# Side-chain replacements in a minibinder against a Nonomuraea STAS domain-containing protein

The target is a STAS domain-containing protein from Nonomuraea, possibly a single domain of it.

Target sequence: MRSGLRIDTIRHLHCTVLRASGDLDHAGRERFSSCLNAVWNWSQGPVLVFDLGDLDFYDSSVIGVLAMAMQRMEDEDADGRIIVVRPSRHLLEVLRLTDLLSRVELRGSVEEAVAELTLEAEAPATCSRSSRRR

Starting binder sequence: NEEDEEALENLREGVEDWLELLQKVVENSEKRPKEDIEELFELIKEDFASSEDYYKEKLEDYKDDVREIIERANKLLRKLRKKYEESQ

Predicted structure:
């Protein structure tokens, strides 16, 4: 059983989706690094959505990719966000047990993440809940 | 061959990454329930087993090498677990 890593980059108005499929091992880590460099938005911190639902195999390299993005955001003092979609049950438990869930957001689907980001971007800055809909 | 030797090195590095992550969590485990730390040890052991299956299938002519890497990884995992238990 042999499969390679494929990374699809999908740009949306308020985020960039990195969809991984196949096998993510240590050799694939450099490919993810290159993809992160290509999609990084210098003018504001990036909003990155990692869709991991089509991975057949992964090792610690998935944690390394997330940590690399987190470290770069800290180094650049960027106000970026990391959203993970469709992690395996195993990855979710590792994220929970290593406290990485405090630094990433989870969503059920790319569509859900994109919809929520759009709503956040369209919300009026000065509007309060009490002044809407009387 | 050269591609297979690179894949074995990737396995070694992946194992080392898991052990390094675990060591960091253990070193910062003062406020975490012991059960959570024990669960993390079991999850990483399962990852070593999954990696062994994956690399043995990928590297048919190197199955003994894969087994030896994973055996060493499990030995180091047990050492770290013992150190954690002694610190409790």
């Amino acid at each position: 059983m042999r499969s390679g890593l494929r990374i699809d980059t999908i740009r949306h108005l308020h985020c960039t989706v990195l969809r991984a499929s196949g096998d993510l091992d240590h050799a694939g880590r450099e490919r993810f690094s290159s993809c992160l460099n290509a999609v990084w938005n210098w003018s504001q911190g990036p909003v990155l959505v990692f869709d991991l639902g089509d991975l057949d195999f992964y090792d610690s390299s998935v944690i390394g990719v997330l940590a690399m993005a987190m470290q770069r955001m800290e180094d650049e003092d960027a106000d970026g966000r990391i959203i993970v979609v469709r992690p395996s049950r195993h990855l979710l438990e590792v994220l929970r047990l290593t406290d990485l869930l405090s630094r990433v957001e989870l969503r059920g689907s790319v569509e859900e993440a994109v919809a929520e980001l759009t709503l956040e971007a369209e919300a009026p800055a000065t509007c309060s809940r009490s002044s809407r809909r009387r | 061959n050269e591609e297979d030797e690179e894949a074995l090195e990737n396995l070694r590095e992946g194992v080392e990454d898991w052990l390094e992550l675990l060591q960091k969590v253990v070193e910062n485990s003062e406020k975490r329930p012991k059960e959570d730390i024990e669960e993390l040890f079991e999850l990483i052991k399962e990852d070593f087993a999954s990696s062994e299956d994956y690399y043995k299938e990928k590297l048919e002519d190197y199955k003994d090498d894969v087994r030896e890497i994973i055996e060493r990884a499990n030995k180091l995992l047990r050492k770290l677990r013992k150190k954690y238990e002694e610190s409790q």

All structures and all changes in binding described here come from prediction, not from measurement.

## Asn10 to Thr and Tyr54 to Phe

In the prediction, the design with Asn10 to Thr and Tyr54 to Phe seems to bind less strongly than the starting binder, which serves as the baseline. In the baseline, Asn10 of helix 1 rests against target His26, while Tyr54 of helix 2 hydrogen-bonds to target Asp23 and lies against Asp23 and Phe57. Phe keeps the ring but lacks the hydroxyl. The variant cannot be placed reliably on the target, and neither replacement can be blamed alone.

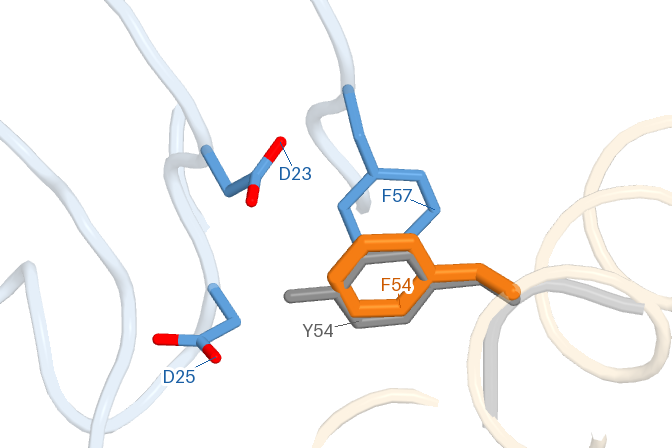
Binder Tyr54 to Phe, with the old side chain in gray, the new one in orange, and target Asp23, Asp25 and Phe57 in blue. In every panel, a dashed line is a polar contact in that particular model; the discussion ignores those that don't recur across predictions.

## Arg32 to Phe

Arg32 to Phe yields a binder predicted to be far looser than the baseline. From the binder's loop, Arg32 touches target Leu97, hydrogen-bonds to its backbone and forms a salt bridge with target Asp99. Phe can make neither polar interaction, which may explain the loss, although its own position is uncertain.

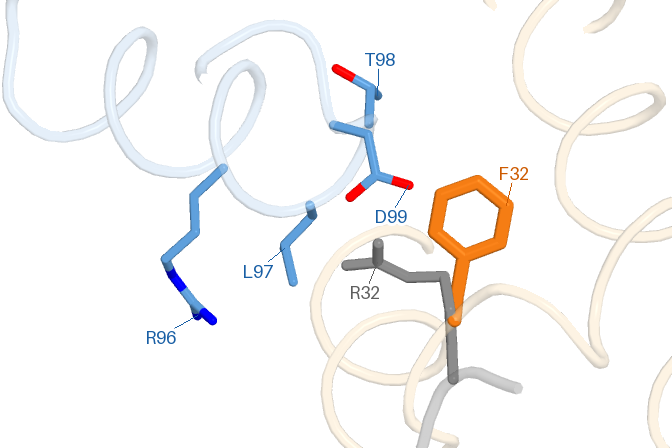
Binder Arg32 to Phe, superposed on the baseline pose, with target Leu97, Thr98 and Asp99.

## Glu57 to Trp

Replacing Glu57 with Trp leaves predicted binding about as it is. Neither side chain at this helix 2 position keeps a consistent contact with the target, which is probably why so large a change in size and charge matters little. The replacement is not retained.

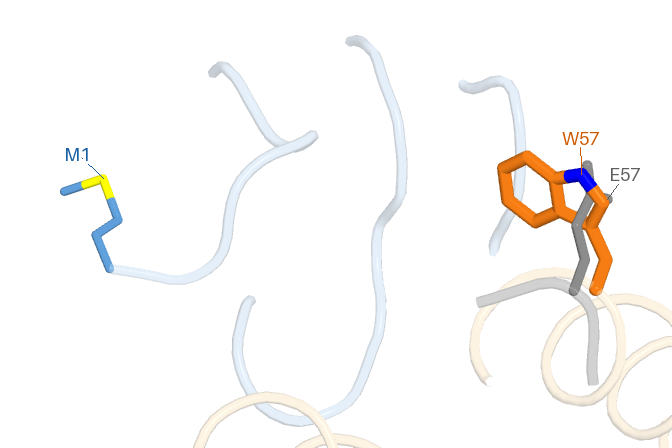
Binder Glu57 to Trp, with target Met1.

## Leu40 to Tyr

The Leu40 to Tyr design is expected to show weaker binding than the baseline. Leu40, in helix 2, makes nonpolar contact with target Leu97 and Thr98. A larger ring with a polar tip may fit this patch less well, but the variant gives no dependable complex in which to check.

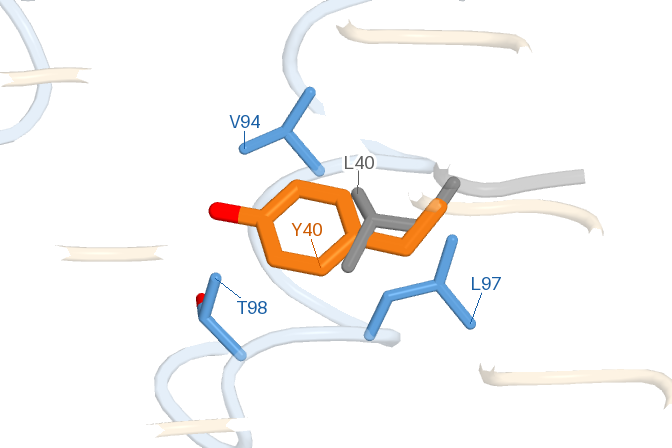
Binder Leu40 to Tyr, with target Val94, Leu97 and Thr98.

## Tyr54 to Ala

For Tyr54 to Ala, the computed verdict is strongly detrimental. Ala removes both the ring that covers target Asp23 and Phe57 and the hydroxyl that bonds to Asp23, and the binding mode becomes uncertain. This single replacement suggests that the side chain matters, without separating the roles of ring and hydroxyl.

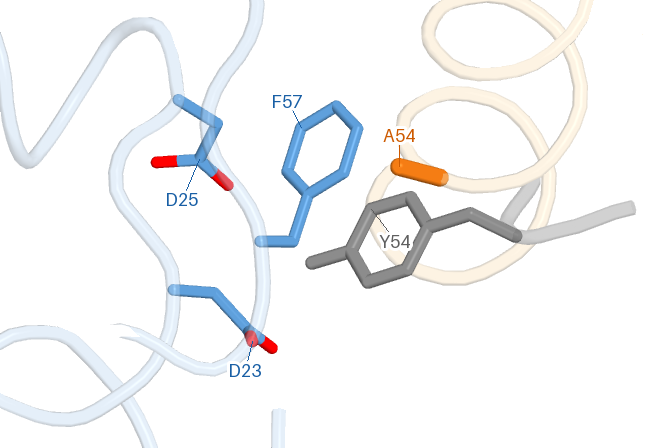
Binder Tyr54 to Ala, with target Asp23, Asp25 and Phe57.

## Asn10 to Leu and Tyr54 to Lys

When Asn10 to Leu with Tyr54 to Lys is set against the baseline, a large predicted advantage goes to the baseline. The original residues contact target His26 and the Asp23 and Phe57 pair, respectively; the new ones cannot be located with confidence. Lys might seem suited to an acidic neighbor, but it offers no flat face to target Phe57. Leu10 may also contribute to the loss.

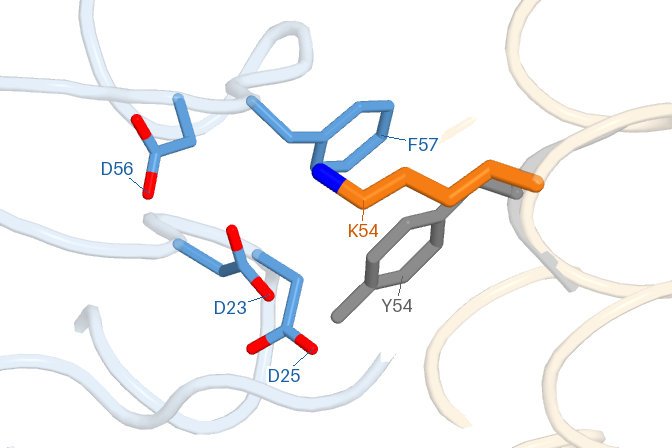
Binder Tyr54 to Lys, superposed on the baseline pose, with target Asp23, Asp25, Asp56 and Phe57.

## Arg32 to His and Glu39 to Met

As modelled, the design with Arg32 to His and Glu39 to Met seems to bind less strongly than the baseline. Glu39, in helix 2, touches target Leu97 and pairs with target Arg96, but also lies near the like charge of target Glu93. Met would remove both attraction and repulsion, while the shorter, mostly neutral His32 is unlikely to keep the salt bridge to target Asp99. No reliable complex emerges, and the two effects cannot be separated.

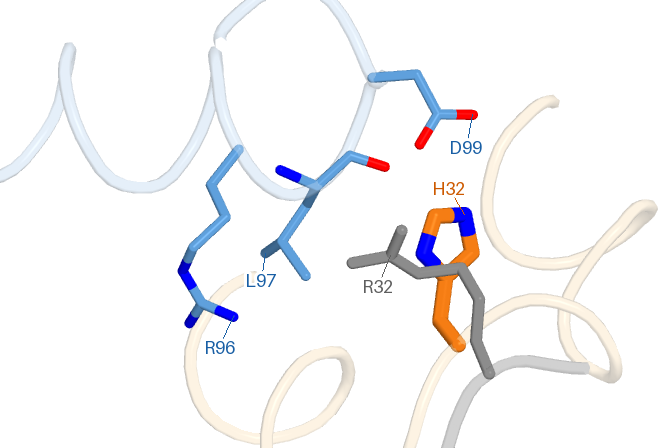
Binder Arg32 to His, with target Arg96, Leu97 and Asp99.

## Tyr55 to Lys and Glu57 to Thr

Tyr55 to Lys and Glu57 to Thr together yield a binder predicted to be looser than the baseline, which is still the starting sequence. In helix 2, Tyr55 only grazes target Asp25 and Asp59, and Glu57 has no lasting partner. These sparse contacts do not explain the result, and the variant's placement is unresolved.

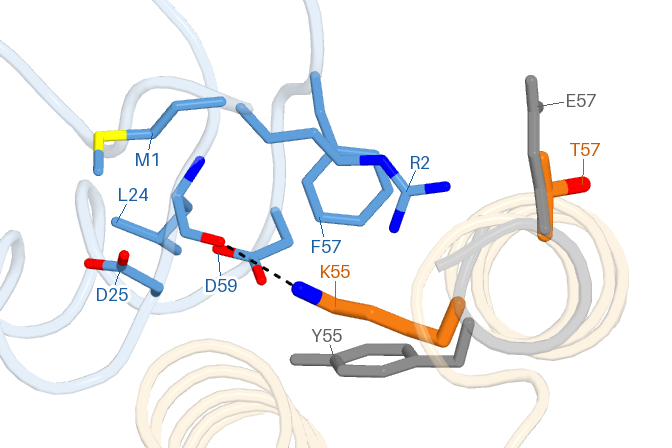
Binder Tyr55 to Lys and Glu57 to Thr, with target residues including Asp25, Phe57 and Asp59.

## Leu21 to Ile and Glu39 to Arg

The computed effect of Leu21 to Ile with Glu39 to Arg is to strengthen binding. In helix 1, Ile21 keeps the contact of Leu with target Thr98 and also reaches target Ile63. Arg39 stays against target Leu97 and gives up the salt bridge to Arg96 for one with Glu93, formerly a like-charged neighbor. Better charge matching and added nonpolar contact are both plausible causes, though neither is isolated. This design becomes the baseline.

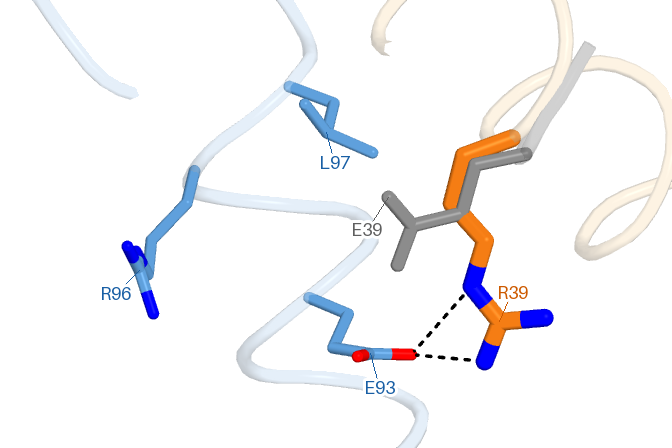
Binder Glu39 to Arg, with target Glu93, Arg96 and Leu97.

## Asp17 to Gly

The Asp17 to Gly design is expected to show stronger binding than the baseline. Asp17, in helix 1, forms a salt bridge with target Arg29, whereas Gly merely brushes target Ser60. Elsewhere, binder Tyr55 gains contact with target Phe57. Losing a salt bridge and placing Gly in a helix are usually costly, so the benefit may come from freeing space for the surfaces to settle together. Gly17 is carried forward.

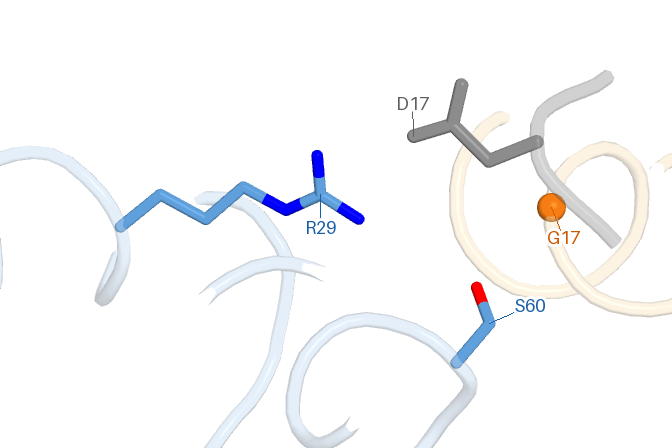
Binder Asp17 to Gly, with target Arg29 and Ser60.

## Tyr55 to Ala

For Tyr55 to Ala, the predicted verdict is strongly detrimental. In the current baseline, Tyr55 hydrogen-bonds to target Asp25 and lies against target Phe57. Ala can supply neither interaction, and the variant finds no well-defined position on the target. Tyr55 therefore appears to help anchor this part of helix 2.

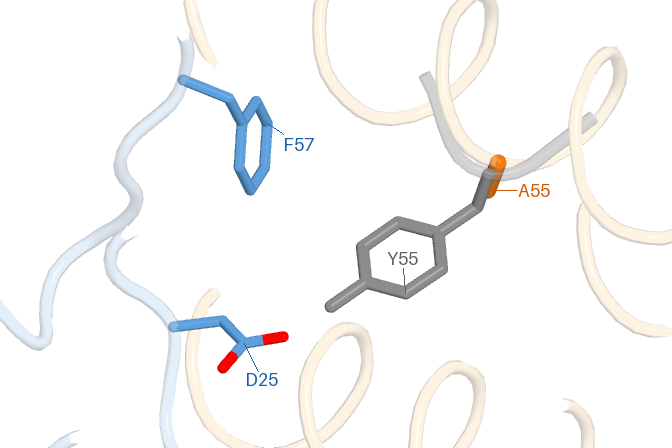
Binder Tyr55 to Ala, superposed on the baseline pose, with target Asp25 and Phe57.

## Tyr54 to Gln and Tyr55 to Asp

Comparing Tyr54 to Gln plus Tyr55 to Asp with the baseline gives the baseline a large predicted advantage. The tyrosines bond to target Asp23 and Asp25, respectively, and both touch Phe57. Gln54 has no persistent contact, and Asp55 only skims target His26.

The binder also shifts. Its Asp36 gains a salt bridge to target Arg96, but its Glu13, Gly14 and Trp18 lose their respective contacts with target His26, Ser60 and Asp59. The aromatic pair thus seems to help hold both helices in register.

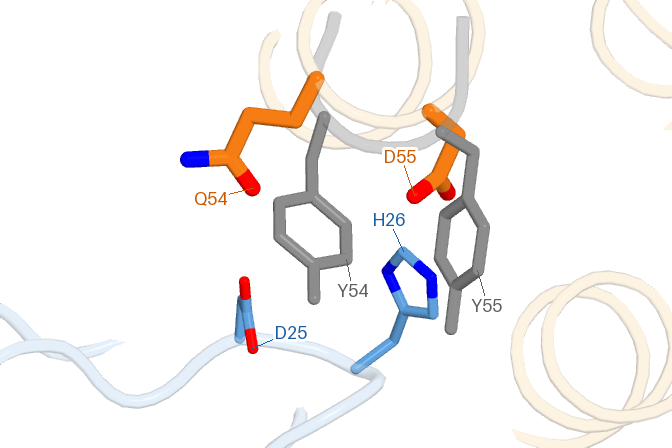
Binder Tyr54 to Gln and Tyr55 to Asp, with the old binder superposed on the new pose beside target Asp25 and His26.

## Gly17 to Arg

In the model, the Gly17 to Arg design seems to bind far less strongly than the baseline. Where Gly lightly touches target Ser60, Arg brings a long, positive side chain close to target Arg29. Binder Tyr54 and Tyr55 gain hydrogen bonds to target Asp25 and the His26 backbone, respectively, but binder Glu13 leaves target His26 and Tyr55 leaves target Phe57. Both charge repulsion and bulk are likely contributors.

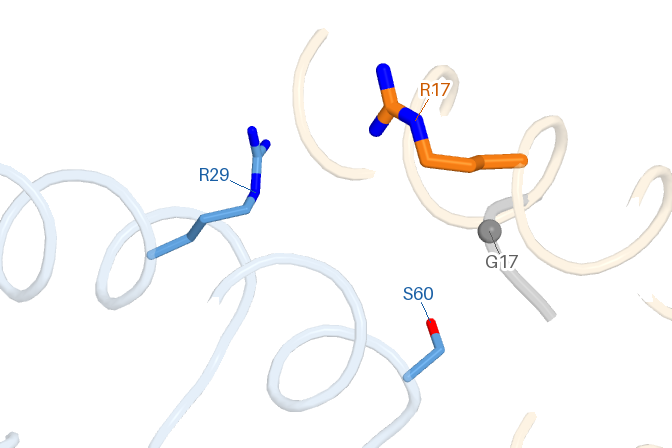
Binder Gly17 to Arg, with target Arg29 and Ser60.

## Glu30 to Lys

Glu30 to Lys yields a binder predicted to be tighter than the baseline. This loop position has no consistent target contact with either side chain, so the contacts do not account for the gain. An effect on the loop's shape or on longer-range electrostatics is possible. Lys30 joins the baseline.

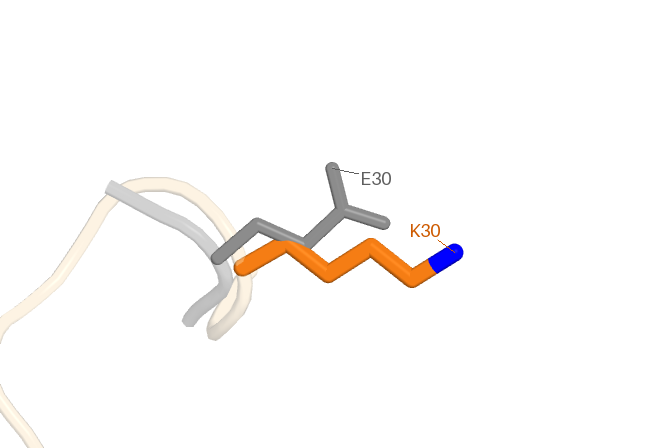
Binder Glu30 to Lys, with no target residue near enough to be drawn.

## Gly14 to Val

Replacing Gly14 with Val weakens predicted binding. This helix 1 position keeps its backbone hydrogen bond to target Ser60, and Val adds contact with target His26 and Asp59. Binder Asn10 and Glu46 also gain hydrogen bonds, to target His26 and His90, respectively. However, binder Leu43 loses its backbone bond to His90, and binder Tyr55 loses both target Asp25 and Phe57. The branched side chain may act as a wedge, displacing contacts worth more than those it creates.

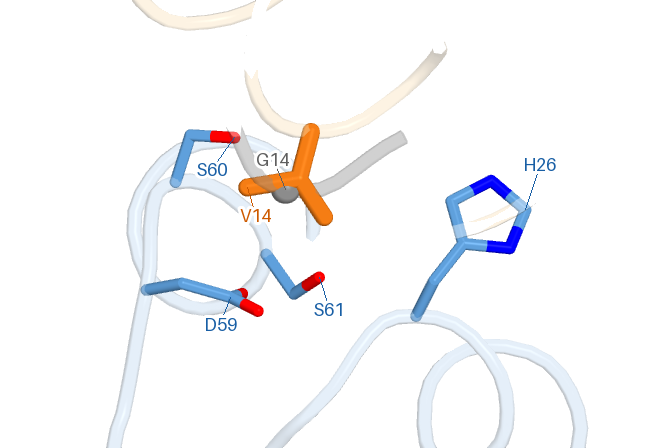
Binder Gly14 to Val, with target His26, Asp59, Ser60 and Ser61.

## Trp18 to Gly and Arg32 to Tyr

The design with Trp18 to Gly and Arg32 to Tyr is expected to show much weaker binding than the baseline. Trp18, in helix 1, spans target Asp59, Ser60, Ile63 and Val94, and Arg32 here hydrogen-bonds to the backbone of target Leu97. Gly would leave a broad gap, and Tyr may be unable to reproduce the loop contact. The modelled complex is unreliable, and each replacement's share is unknown.

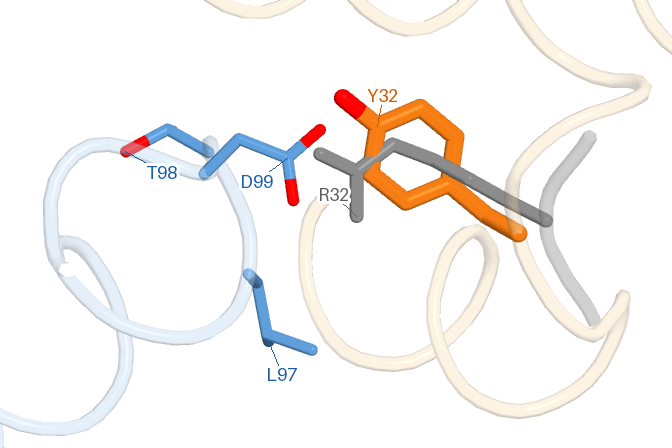
Binder Arg32 to Tyr, superposed on the baseline pose, with target Leu97, Thr98 and Asp99.

## Leu40 to Tyr on the current baseline

For Leu40 to Tyr in this background, the computed verdict is detrimental. Tyr keeps the contacts of Leu with target Leu97 and Thr98 and extends to Val94, which binder Leu43 no longer touches. Binder Arg32 gains contact with target Leu97, and binder Asp36 pairs with target Arg96. The ring may simply crowd out a well-placed neighbor, consistent with the predicted preference for Leu in both backgrounds.

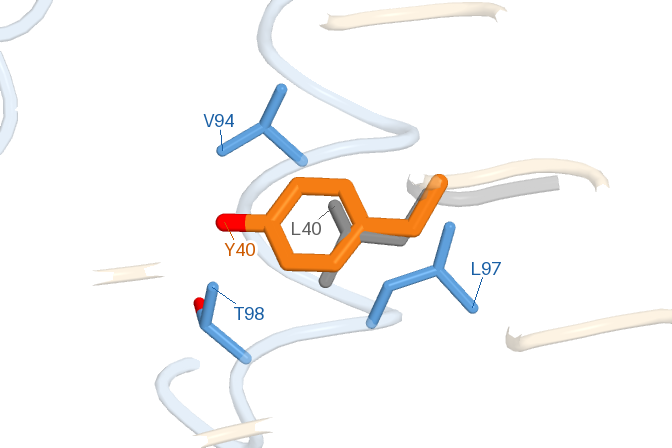
Binder Leu40 to Tyr, with target Val94, Leu97 and Thr98.

## Asp36 to Trp

Asp36 to Trp against the baseline is roughly a tie in predicted binding. Both side chains lean on target Leu97 from helix 2, and the much larger indole finds no additional partner. The position appears tolerant, and the baseline keeps Asp36.

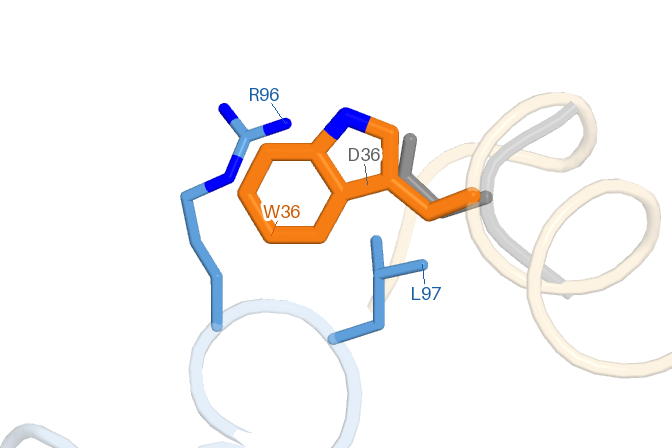
Binder Asp36 to Trp, with target Arg96 and Leu97.

## Glu13 to Tyr and Tyr54 to His

As predicted, the design with Glu13 to Tyr and Tyr54 to His seems to bind more strongly than the baseline. Tyr13, in helix 1, lies against target His26 as Glu did, perhaps offering it a broader surface. His54 keeps a ring against target Phe57 but loses the contact and hydrogen bond with Asp23. That bond thus appears dispensable in this combination, although neither replacement can be credited alone. Both are retained.

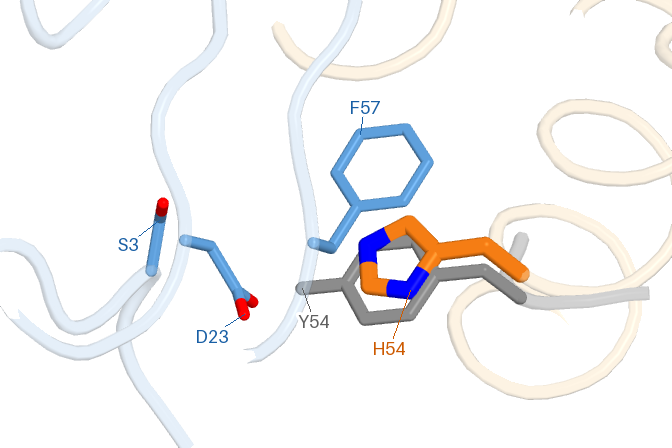
Binder Tyr54 to His, with target Ser3, Asp23 and Phe57.

## The resulting binder

The best design overall combines Glu13 to Tyr, Asp17 to Gly, Leu21 to Ile, Glu30 to Lys, Glu39 to Arg and Tyr54 to His. It is predicted to bind far more strongly than the starting binder, and its interface is modelled with confidence.

Final binder sequence: NEEDEEALENLRYGVEGWLEILQKVVENSKKRPKEDIERLFELIKEDFASSEDHYKEKLEDYKDDVREIIERANKLLRKLRKKYEESQ

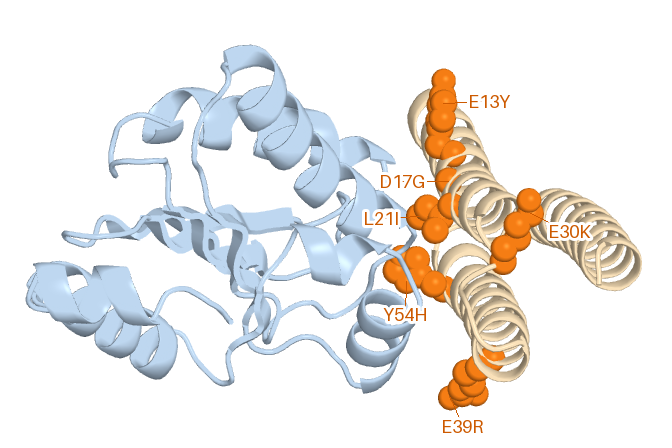
The whole final complex, with the target in pale blue, the binder in pale orange and the side chains that differ from the start as orange spheres.

## What the target wants from a binder

On helix 1, the predictions favor Gly at positions 14 and 17, near target Ser60, flanked by larger side chains. In the final model, binder Tyr13 meets target His26, binder Trp18 spans target Asp59, Ser60, Ile63 and Val94, and binder Ile21 touches target Ile63. The evidence for these three comes only from paired replacements.

Along the target stretch from His90 to Asp99, the predictions favor aliphatic packing bordered by positive charge. Binder Leu40 covers target Leu97 and Thr98, alongside the untested binder residues Val25 and Leu43. Binder Arg32 and Arg39 pair with target Asp99 and Glu93, respectively, and Lys30 in the binder's loop helps without a steady contact.

At target Phe57, the predictions favor two aromatic residues on helix 2: His or Tyr at position 54, and Tyr at position 55, which also hydrogen-bonds to target Asp25.

They disfavor removing either ring, exchanging Arg32 for an aromatic residue, adding bulk with Val14 or Tyr40, and placing Arg17 beside target Arg29. Trp at binder position 36 or 57 brings no predicted benefit, so extra size alone is not enough.